# Helix Packing and Loop Contacts in a Minibinder for NADH Dehydrogenase

The target is NADH dehydrogenase from Bacillales; the sequence shown may be a single domain of it.

Target sequence: MAKKKFVYFVSLSSNVPYVLKKALKSAEEENEISIFFDLDGARVLDKRYLKIMERTHNIDLQKMMQQALDKGIKFFGCQMNVLIADGLELVEGAELSGVATFLETAYQADAVLTY

Starting binder sequence: DFLEILEELEEQLEEIEGADDPELPRKLTLFMARLPQLMKKVPNNDDDLFKRFVKQIIEAFKANDDGRNPDNFRKIIRELLRLFREAKREVREQ

Backbone model:
């Protein structure tokens, strides 16, 4: 069965749980998944943000992110320099990225999905 | 066709060039998110002209802190517009 490559671009943190559910389902079909978090979406890559979300009973987000990493889904944070200046603590397994990595990955992907 | 897509990209980026500084990062970021989707619509995107164009866009970002520094955004926009206009000329000469 032909393996597909999908790139998700997530700019709104409120869309992240939905994107993770879609990505996990697609990874079960043996597709290669990369998720690029940018703008407001990049907040989910901050350990401090996830700690706050856990306290407000959104613990499923942190669990879903770990499930995605365990399945080999790649997490990239874009335009993180503003967040780093505000003291961002990057989640383990995520990578800092820029526009060039996004464009290279997205150009070679079978689809680019934006949220 | 490739020329029509280049014209669309140029028009969208010229609109973003006119944006106020506080709105520029969001607008440029969303433009970059749409860019691969539009470029995948190009017929014959295997040819050398198209491949060179994609590389030039990527290198423009690499040369400007990979688009991580908002202070470089207007420079990046000007470089991208130059690349789009140059690519249009090359496509027309084919």
């Amino acid at each position: 069965m032909a393996k597909k490559k999908f790139v998700y671009f997530v700019s709104l943190s409120s869309n992240v749980p939905y994107v993770l559910k879609k990505a996990l389902k697609s990874a079960e079909e043996e597709n290669e998944i990369s998720i690029f978090f940018d703008l407001d979406g990049a907040r989910v890559l901050d350990k401090r943000y996830l700690k706050i979300m856990e306290r407000t009973h959104n613990i499923d987000l942190q669990k879903m992110m770990q499930q995605a990493l365990d399945k080999g889904i790649k997490f990239f944070g874009c335009q993180m320099n503003v967040l780093i200046a505000d003291g961002l603590e990057l989640v383990e397994g995520a990578e800092l990225s820029g526009v060039a990595t996004f464009l290279e990955t997205a150009y070679q992907a079978d689809a680019v999905l934006t949220y | 066709d490739f020329l029509e897509i280049l014209e669309e990209l140029e028009e969208q980026l010229e609109e973003i060039e006119g944006a106020d500084d506080p709105e520029l990062p969001r607008k440029l970021t969303l433009f970059m998110a749409r860019l691969p989707q539009l470029m995948k619509k190009v017929p014959n995107n295997d040819d050398d002209l198209f491949k060179r164009f994609v590389k030039q866009i990527i290198e423009a970002f690499k040369a400007n802190d990979d688009g991580r520094n908002p202070d470089n955004f207007r420079k990046i926009i000007r470089e991208l517009l130059r690349l789009f206009r140059e690519a249009k000329r090359e496509v027309r000469e084919q």

Structures and outcomes alike are computed: each effect is read from a structure prediction model's own scoring of the interface, and no experiment has confirmed any of them.

## Helix 2 across the strands and the D38–L39 loop

The first variant carried Q37H, a change in the binder's helix 2. Binding with Q37H was predicted to hold. In the starting design, the Q37 side chain hydrogen-bonded to the backbone of the target's V112 and to T114, both on a strand, and packed against V112. H37 kept no lasting contact with the target. The model therefore seems to place little weight on these polar contacts, at least when histidine replaces glutamine. The starting design remained the parent sequence.

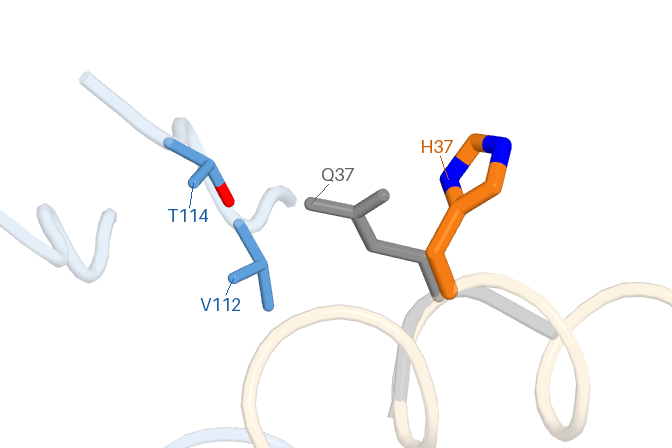
Q37H beside the target's V112 and T114, with the old side chain in gray, the new one in orange and the target's residues in blue. In every panel, a dashed line is a polar contact in that particular model; a bond that most other predictions lack is treated as absent in the text.

The next variant carried A33R, one helical turn before Q37. With A33R, the overall complex was predicted to be far more loosely bound. A33 had packed against the target's F9, on a strand. R33 still lay against F9, added packing on T114 and formed a hydrogen bond to S11, while the binder's Q37 lost its bond to T114. Since Q37H had already shed that bond without a predicted penalty, the likelier problem is the arginine itself, a long, charged side chain where a small nonpolar one had sat against an aromatic ring. The parent sequence was unchanged.

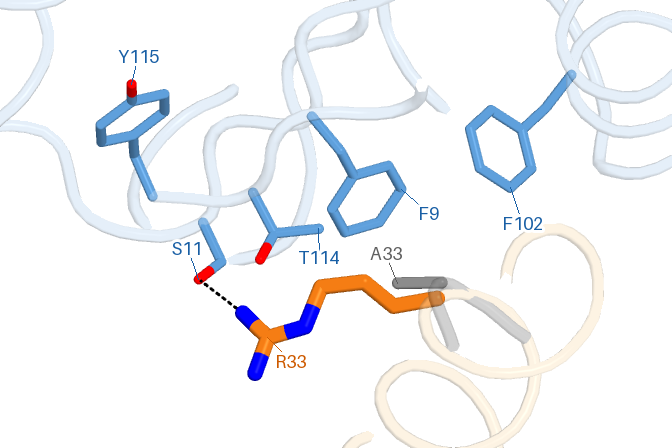
A33R with the target's F9, S11, F102, T114 and Y115.

R26I altered a residue near the start of helix 2. Relative to the parent sequence, R26I was predicted to make the interaction with the target neither stronger nor weaker. R26 had only grazed L39, in a target loop, whereas I26 packed against it. Two nonpolar side chains make a sensible pair, but this one contact was probably too small to shift the prediction. The change was not carried forward.

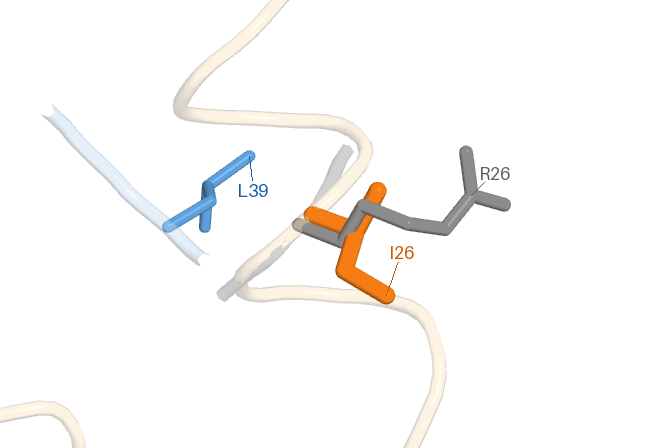
R26I beside the target's L39.

Q37L returned to the middle of helix 2. The predicted affinity conferred by Q37L equaled that of the parent sequence. Leucine gave up the hydrogen bonds to V112 and T114 but kept the packing on V112, and the binder's F61 gained a contact with A100. Like histidine before it, leucine suggests that the polar contacts of Q37 are dispensable in the model. The parent sequence stayed as it was.

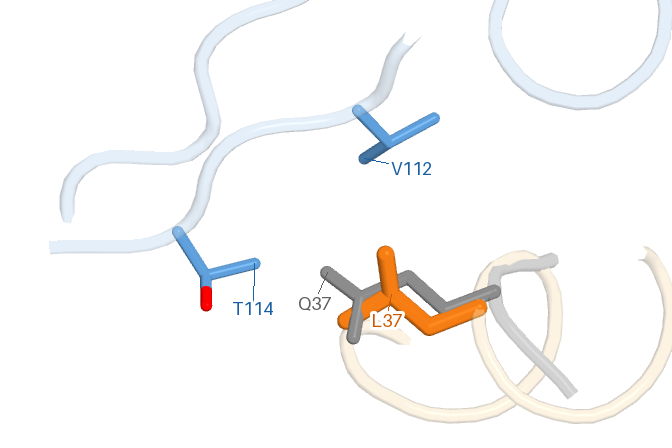
Q37L beside the target's V112 and T114.

## Helix 3, the D66 loop and the ends of helix 2

The following variant combined F61M, in helix 3, with D66Y, in the loop after it. Benchmarked against the parent sequence, the F61M + D66Y variant was predicted to rank lower for binding. F61 had packed on the target's V99 and L103; M61 kept V99, lost L103 and touched M80. D66 had used its side chain to hydrogen-bond to the backbone of G98 and A100, and its own backbone to bond with that of V99. Y66 kept none of this and packed on M80 instead. The binder also shifted on the target, altering contacts along helix 2. Tyrosine's bulk, and its lack of a negative charge, may suit the D66 position poorly, but the pair was tested together and the fault cannot be assigned. Neither change was kept.

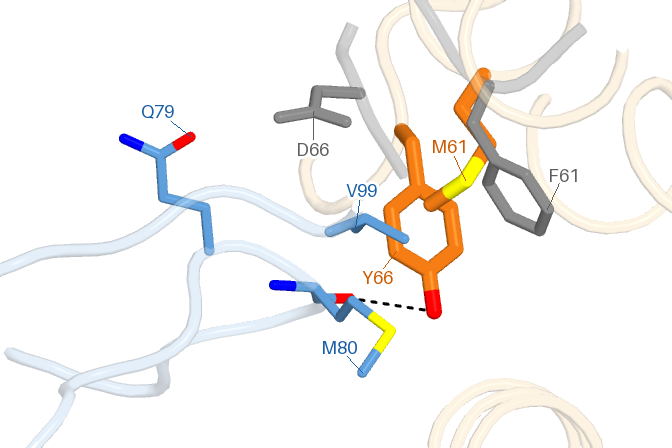
F61M and D66Y near the target's Q79, M80 and V99, with the old binder laid onto the new pose.

T29E changed a residue in the first half of helix 2. Applied to the parent sequence, T29E was predicted to disfavor binding strongly. T29 had packed on the target's D38 and L39 and hydrogen-bonded to Q79. E29 lost those contacts and brought a negative charge close to D38, which is also negative. Repulsion between the two acids is the natural inference. T29 was retained.

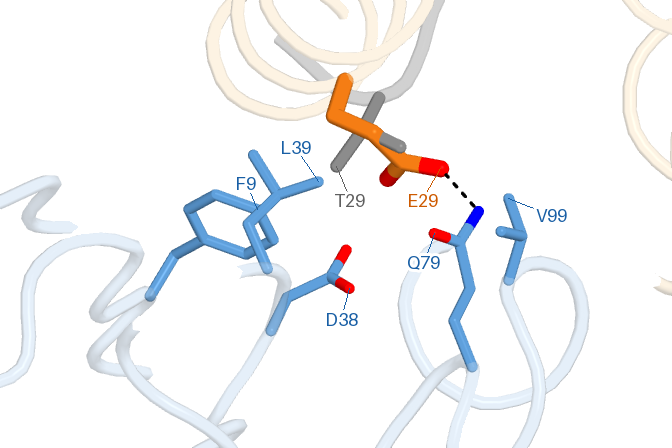
T29E near the target's F9, D38, L39, Q79 and V99.

K51L lay near the start of helix 3. Binding with K51L was predicted to hold. K51 had only brushed the target's Y107, and L51 made no lasting contact at all. A side chain with so little to lose probably sits at the margin of the interface. The parent sequence was again unchanged.

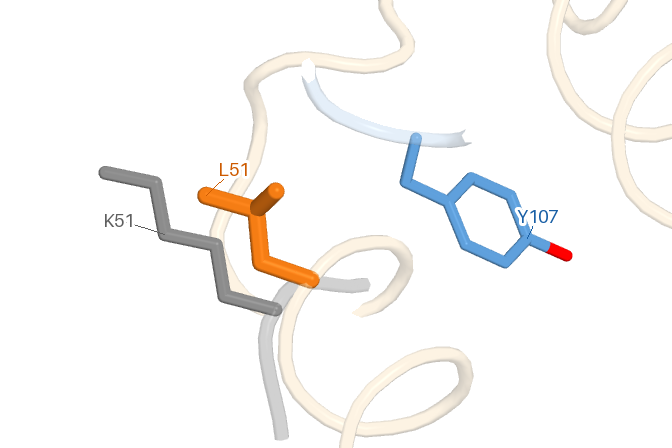
K51L beside the target's Y107.

K40V changed a lysine in the second half of helix 2. With K40V, the overall complex was predicted to be far more loosely bound. The K40 side chain had hydrogen-bonded to the backbone of the target's A106, Y107 and A109, where a helix runs out into a loop, and had packed on Y107. V40 made none of these contacts. Valine is short and has no polar group, so it presumably cannot replace what lysine offered there. K40 was kept.

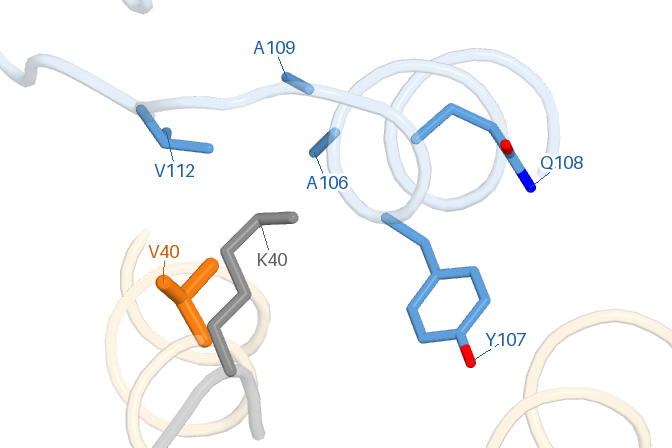
K40V near the target's A106, Y107, Q108, A109 and V112.

F73V fell in helix 4. Relative to the parent sequence, F73V was predicted to make the interaction with the target neither stronger nor weaker. F73 had touched the target's Q79 only lightly, and V73 lost even that, while the binder's R68 gained packing on N81. The exchange looks minor on both sides, consistent with a peripheral position. The change was not adopted.

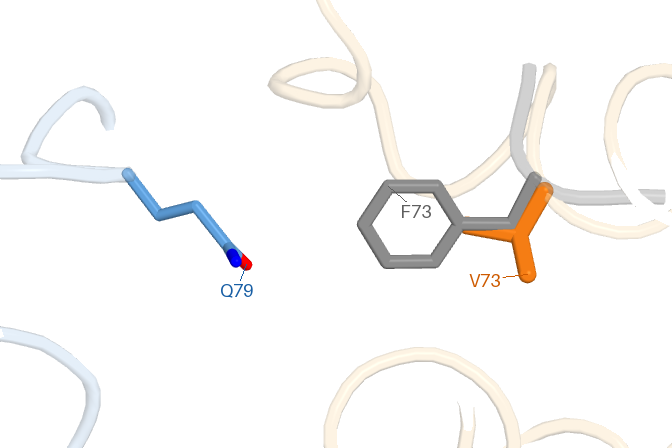
F73V beside the target's Q79.

F50S replaced an aromatic residue at the start of helix 3. The predicted affinity conferred by F50S exceeded that of the parent sequence. F50 had packed on the target's Y107, and S50 scarcely reached it. The contacts do not explain the gain, since the visible effect was a loss of packing; they show only that a large aromatic side chain was not needed here. F50S was carried forward, and the sequence containing it became the new parent.

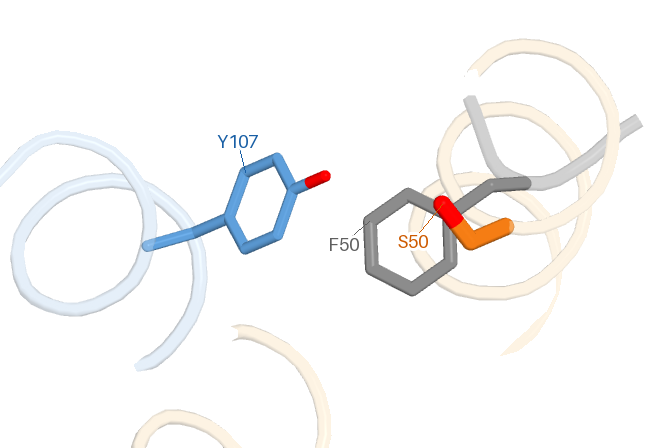
F50S beside the target's Y107.

## The loop after helix 3 and the K40 anchor

D65P altered the loop residue just before D66. Benchmarked against the parent sequence, the D65P variant was predicted to rank lower for binding. D65 itself had merely grazed the target's N81, and P65 had no lasting contact. The larger difference was next door: the binder's D66 lost its packing on G98 and A100 and its hydrogen bond to the backbone of A100. Proline restricts the backbone, which may have disturbed its neighbor. The parent, with S50, stood.

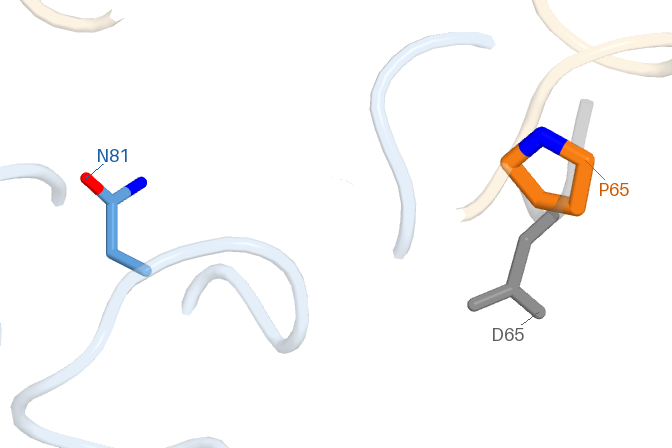
D65P beside the target's N81.

R68F changed another residue in the same loop. Applied to the parent sequence, R68F was predicted to disfavor binding. The backbone of residue 68 kept its hydrogen bond to the target's N81, and the new phenylalanine packed on Q79 and N81. Yet D66 lost the same contacts with G98 and A100 as in the D65P variant. The bulky ring may have gained its own contacts at the expense of D66. R68 was retained.

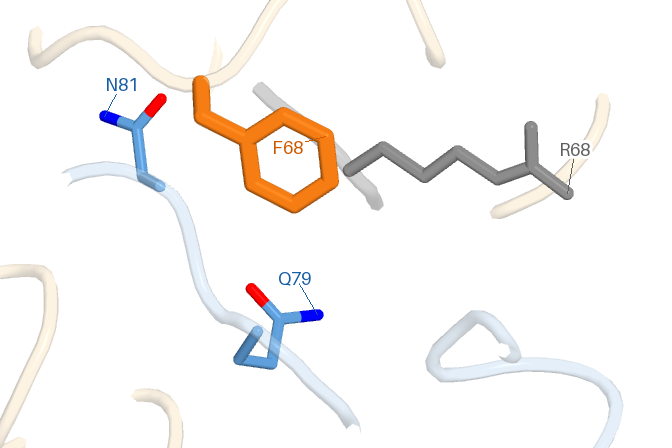
R68F near the target's Q79 and N81, with the old binder laid onto the new pose.

K40G revisited the lysine in helix 2. Binding with K40G was predicted to worsen. In the current parent, K40 hydrogen-bonded to the backbone of the target's A106 and A109 and packed on Y107. Glycine, with no side chain, reached none of them. Contacts were also lost at a distance, with I58 leaving A100 and D66 losing G98 and its bond to the backbone of A100. As with valine, the missing lysine side chain is the simplest explanation. The parent sequence kept K40.

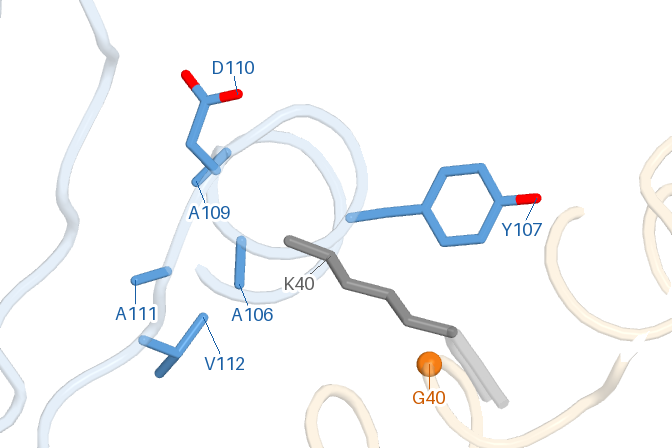
K40G near the target's A106, Y107, A109, D110, A111 and V112.

D66I tested the loop aspartate by itself. With D66I, the overall complex was predicted to be more loosely bound. D66 had made hydrogen bonds to the backbone of the target's G98 and A100 through its side chain, and one with V99 through its own backbone. I66 made no lasting contact, and the backbone bond from R68 to N81 disappeared too; new packing of the binder's F73 on M80 did not offset this. Isoleucine cannot form side-chain hydrogen bonds, which probably accounts for part of the loss. D66 stayed in the parent.

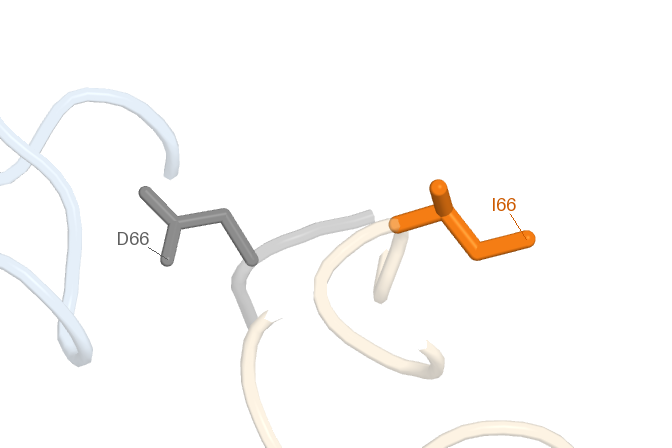
D66I, with the old binder laid onto the new pose and no target residue close enough to be drawn.

## The Y107 surface and the nonpolar core

P36Q changed a proline in helix 2. Relative to the parent sequence, P36Q was predicted to make the interaction with the target far weaker. P36 had packed on the target's F102, L103 and A106. Q36 kept F102 and met V112, but lost L103 and A106. The binder also shifted: L28 and F73 moved onto M80, while K40 lost its packing on Y107, I58 its contact with A100 and D66 its packing on G98. A polar side chain seems a poor substitute for compact, nonpolar proline against this greasy surface. The parent sequence was unchanged.

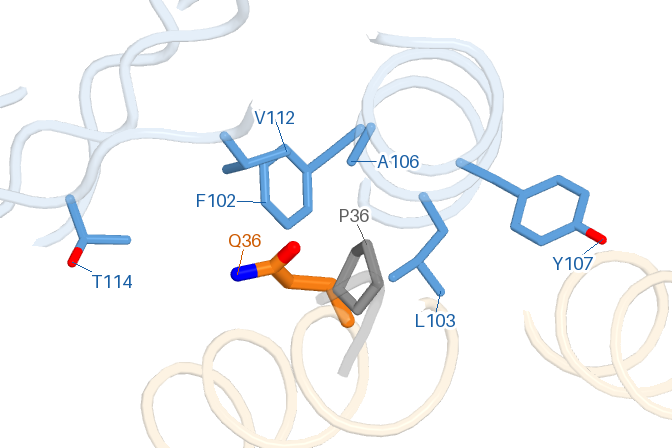
P36Q near the target's F102, L103, A106, Y107, V112 and T114.

V54Q altered a residue in helix 3. The predicted affinity conferred by V54Q exceeded that of the parent sequence. V54 had packed on the target's Y107, and Q54 did the same. Around it, the binder's P36 and I58 gained contacts with Y107 and D66 packed on V99, although K40 lost its packing on Y107. Tyrosine is aromatic but carries a polar hydroxyl, so a glutamine beside it is chemically reasonable. V54Q joined F50S in the new parent.

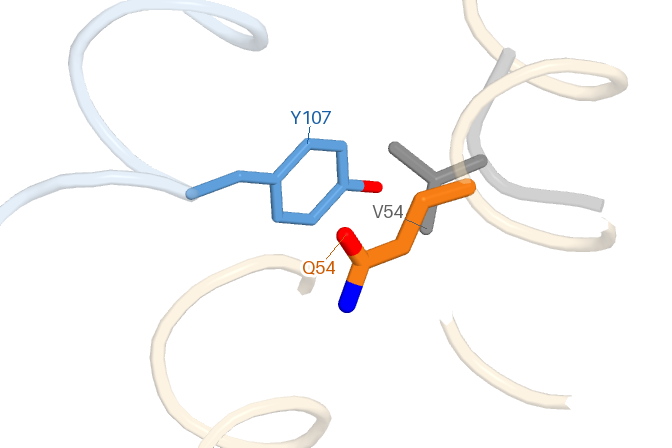
V54Q beside the target's Y107.

The next variant paired R26V, near the start of helix 2, with F61W, in helix 3. Benchmarked against the parent sequence, the R26V + F61W variant was predicted to rank higher for binding. R26 had only skimmed the target's L39, while V26 packed on it. F61 had packed on V99 and L103; W61 kept V99 but not L103. Both new side chains are nonpolar or largely so, which fits their surroundings. R26I had earlier been predicted neutral, a hint that tryptophan mattered more, but that was isoleucine in a different parent, and the pair was never separated. Both changes were carried forward.

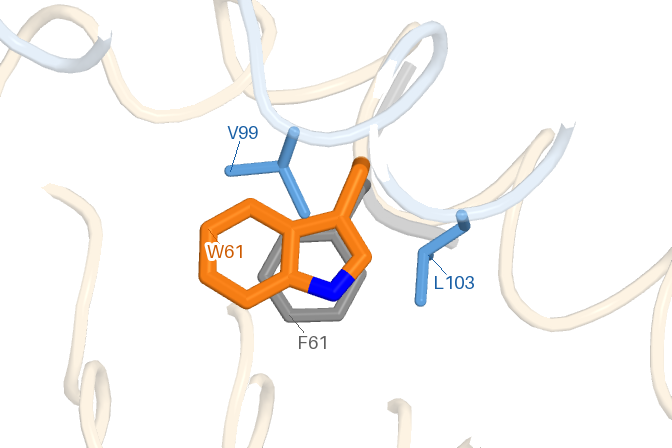
F61W near the target's V99 and L103.

K40P + Q54V put proline at the helix 2 lysine and restored valine in helix 3. Applied to the parent sequence, K40P + Q54V was predicted to disfavor binding strongly. K40 lost its hydrogen bonds to the backbone of the target's A106, Y107 and A109, and P40 barely met Y107. V54 still packed on Y107, but L35 and I58 no longer did, and the backbone bond between D66 and V99 was gone. Proline lacks lysine's charged, hydrogen-bonding side chain, which fits the earlier losses at position 40, though the share due to Q54V is unknown. Neither change was adopted.

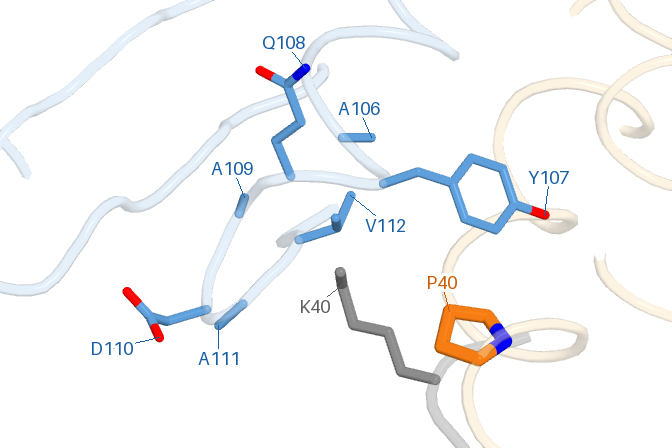
K40P near the target's A106, Y107, Q108, A109, D110, A111 and V112.

M32I changed a nonpolar residue in helix 2. Binding with M32I was predicted to worsen. M32 had packed on the target's L103, and I32 touched V99, F102 and L103. Elsewhere, however, the binder's T29 lost its hydrogen bond to Q79, L35 left Y107 and I58 left A100. Isoleucine is branched and less flexible than methionine, so it may have met more neighbors while fitting less well among them. M32 was retained.

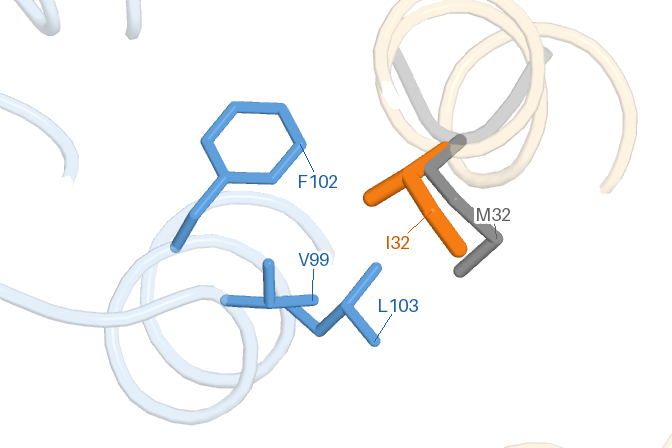
M32I near the target's V99, F102 and L103.

The best design overall was thus the parent carrying R26V, F50S, V54Q and F61W. It was predicted to bind far better than the starting design.

Final binder sequence: DFLEILEELEEQLEEIEGADDPELPVKLTLFMARLPQLMKKVPNNDDDLSKRFQKQIIEAWKANDDGRNPDNFRKIIRELLRLFREAKREVREQ

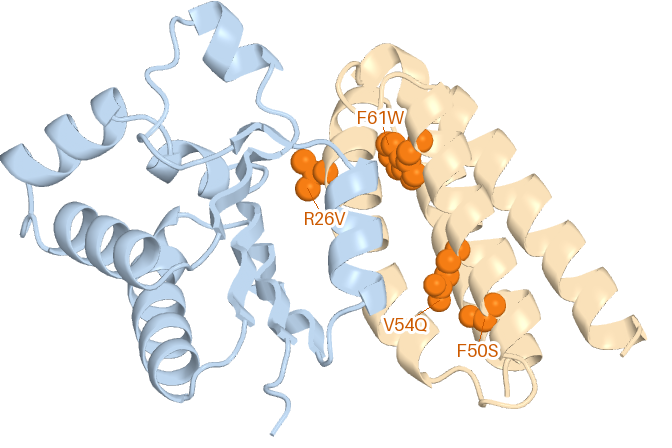
The whole final complex, with the target in pale blue, the binder in pale orange and the side chains that differ from the start as orange spheres.

## What this target wants from a binder

The predictions favor a binder that anchors itself at a few demanding positions. At position 40, they favor a lysine that can hydrogen-bond to the target's backbone around A106 to A109. Valine and glycine each fared worse there, and proline did so alongside a second change. At position 66, they favor an aspartate facing the backbone of G98 to A100. Isoleucine was worse alone, tyrosine was worse in a pair, and changes at 65 and 68 that disturbed D66 also lowered the prediction.

Along helix 2, the favored side chains are small or nonpolar. Position 33 wants something compact against F9, not arginine; position 36 wants proline rather than glutamine against F102, L103 and A106; and position 32 prefers methionine to isoleucine. Near D38, a neutral residue such as T29 is favored, and an acid is best avoided.

Around Y107, more greasy surface is not automatically better: serine at 50 and glutamine at 54 were each favored over the nonpolar residues they replaced. Valine at 26 and tryptophan at 61, facing L39 and V99, were favored only as a pair, so their separate worth remains open. Positions 37, 51 and 73 tolerated the changes tried, which makes them reasonable places to adjust other properties.

The broader lesson is that counting contacts is a weak guide. Arginine at 33, phenylalanine at 68 and isoleucine at 32 all gained contacts of their own yet were predicted to bind less well. A new side chain should be judged by its chemistry and by what happens to its neighbors.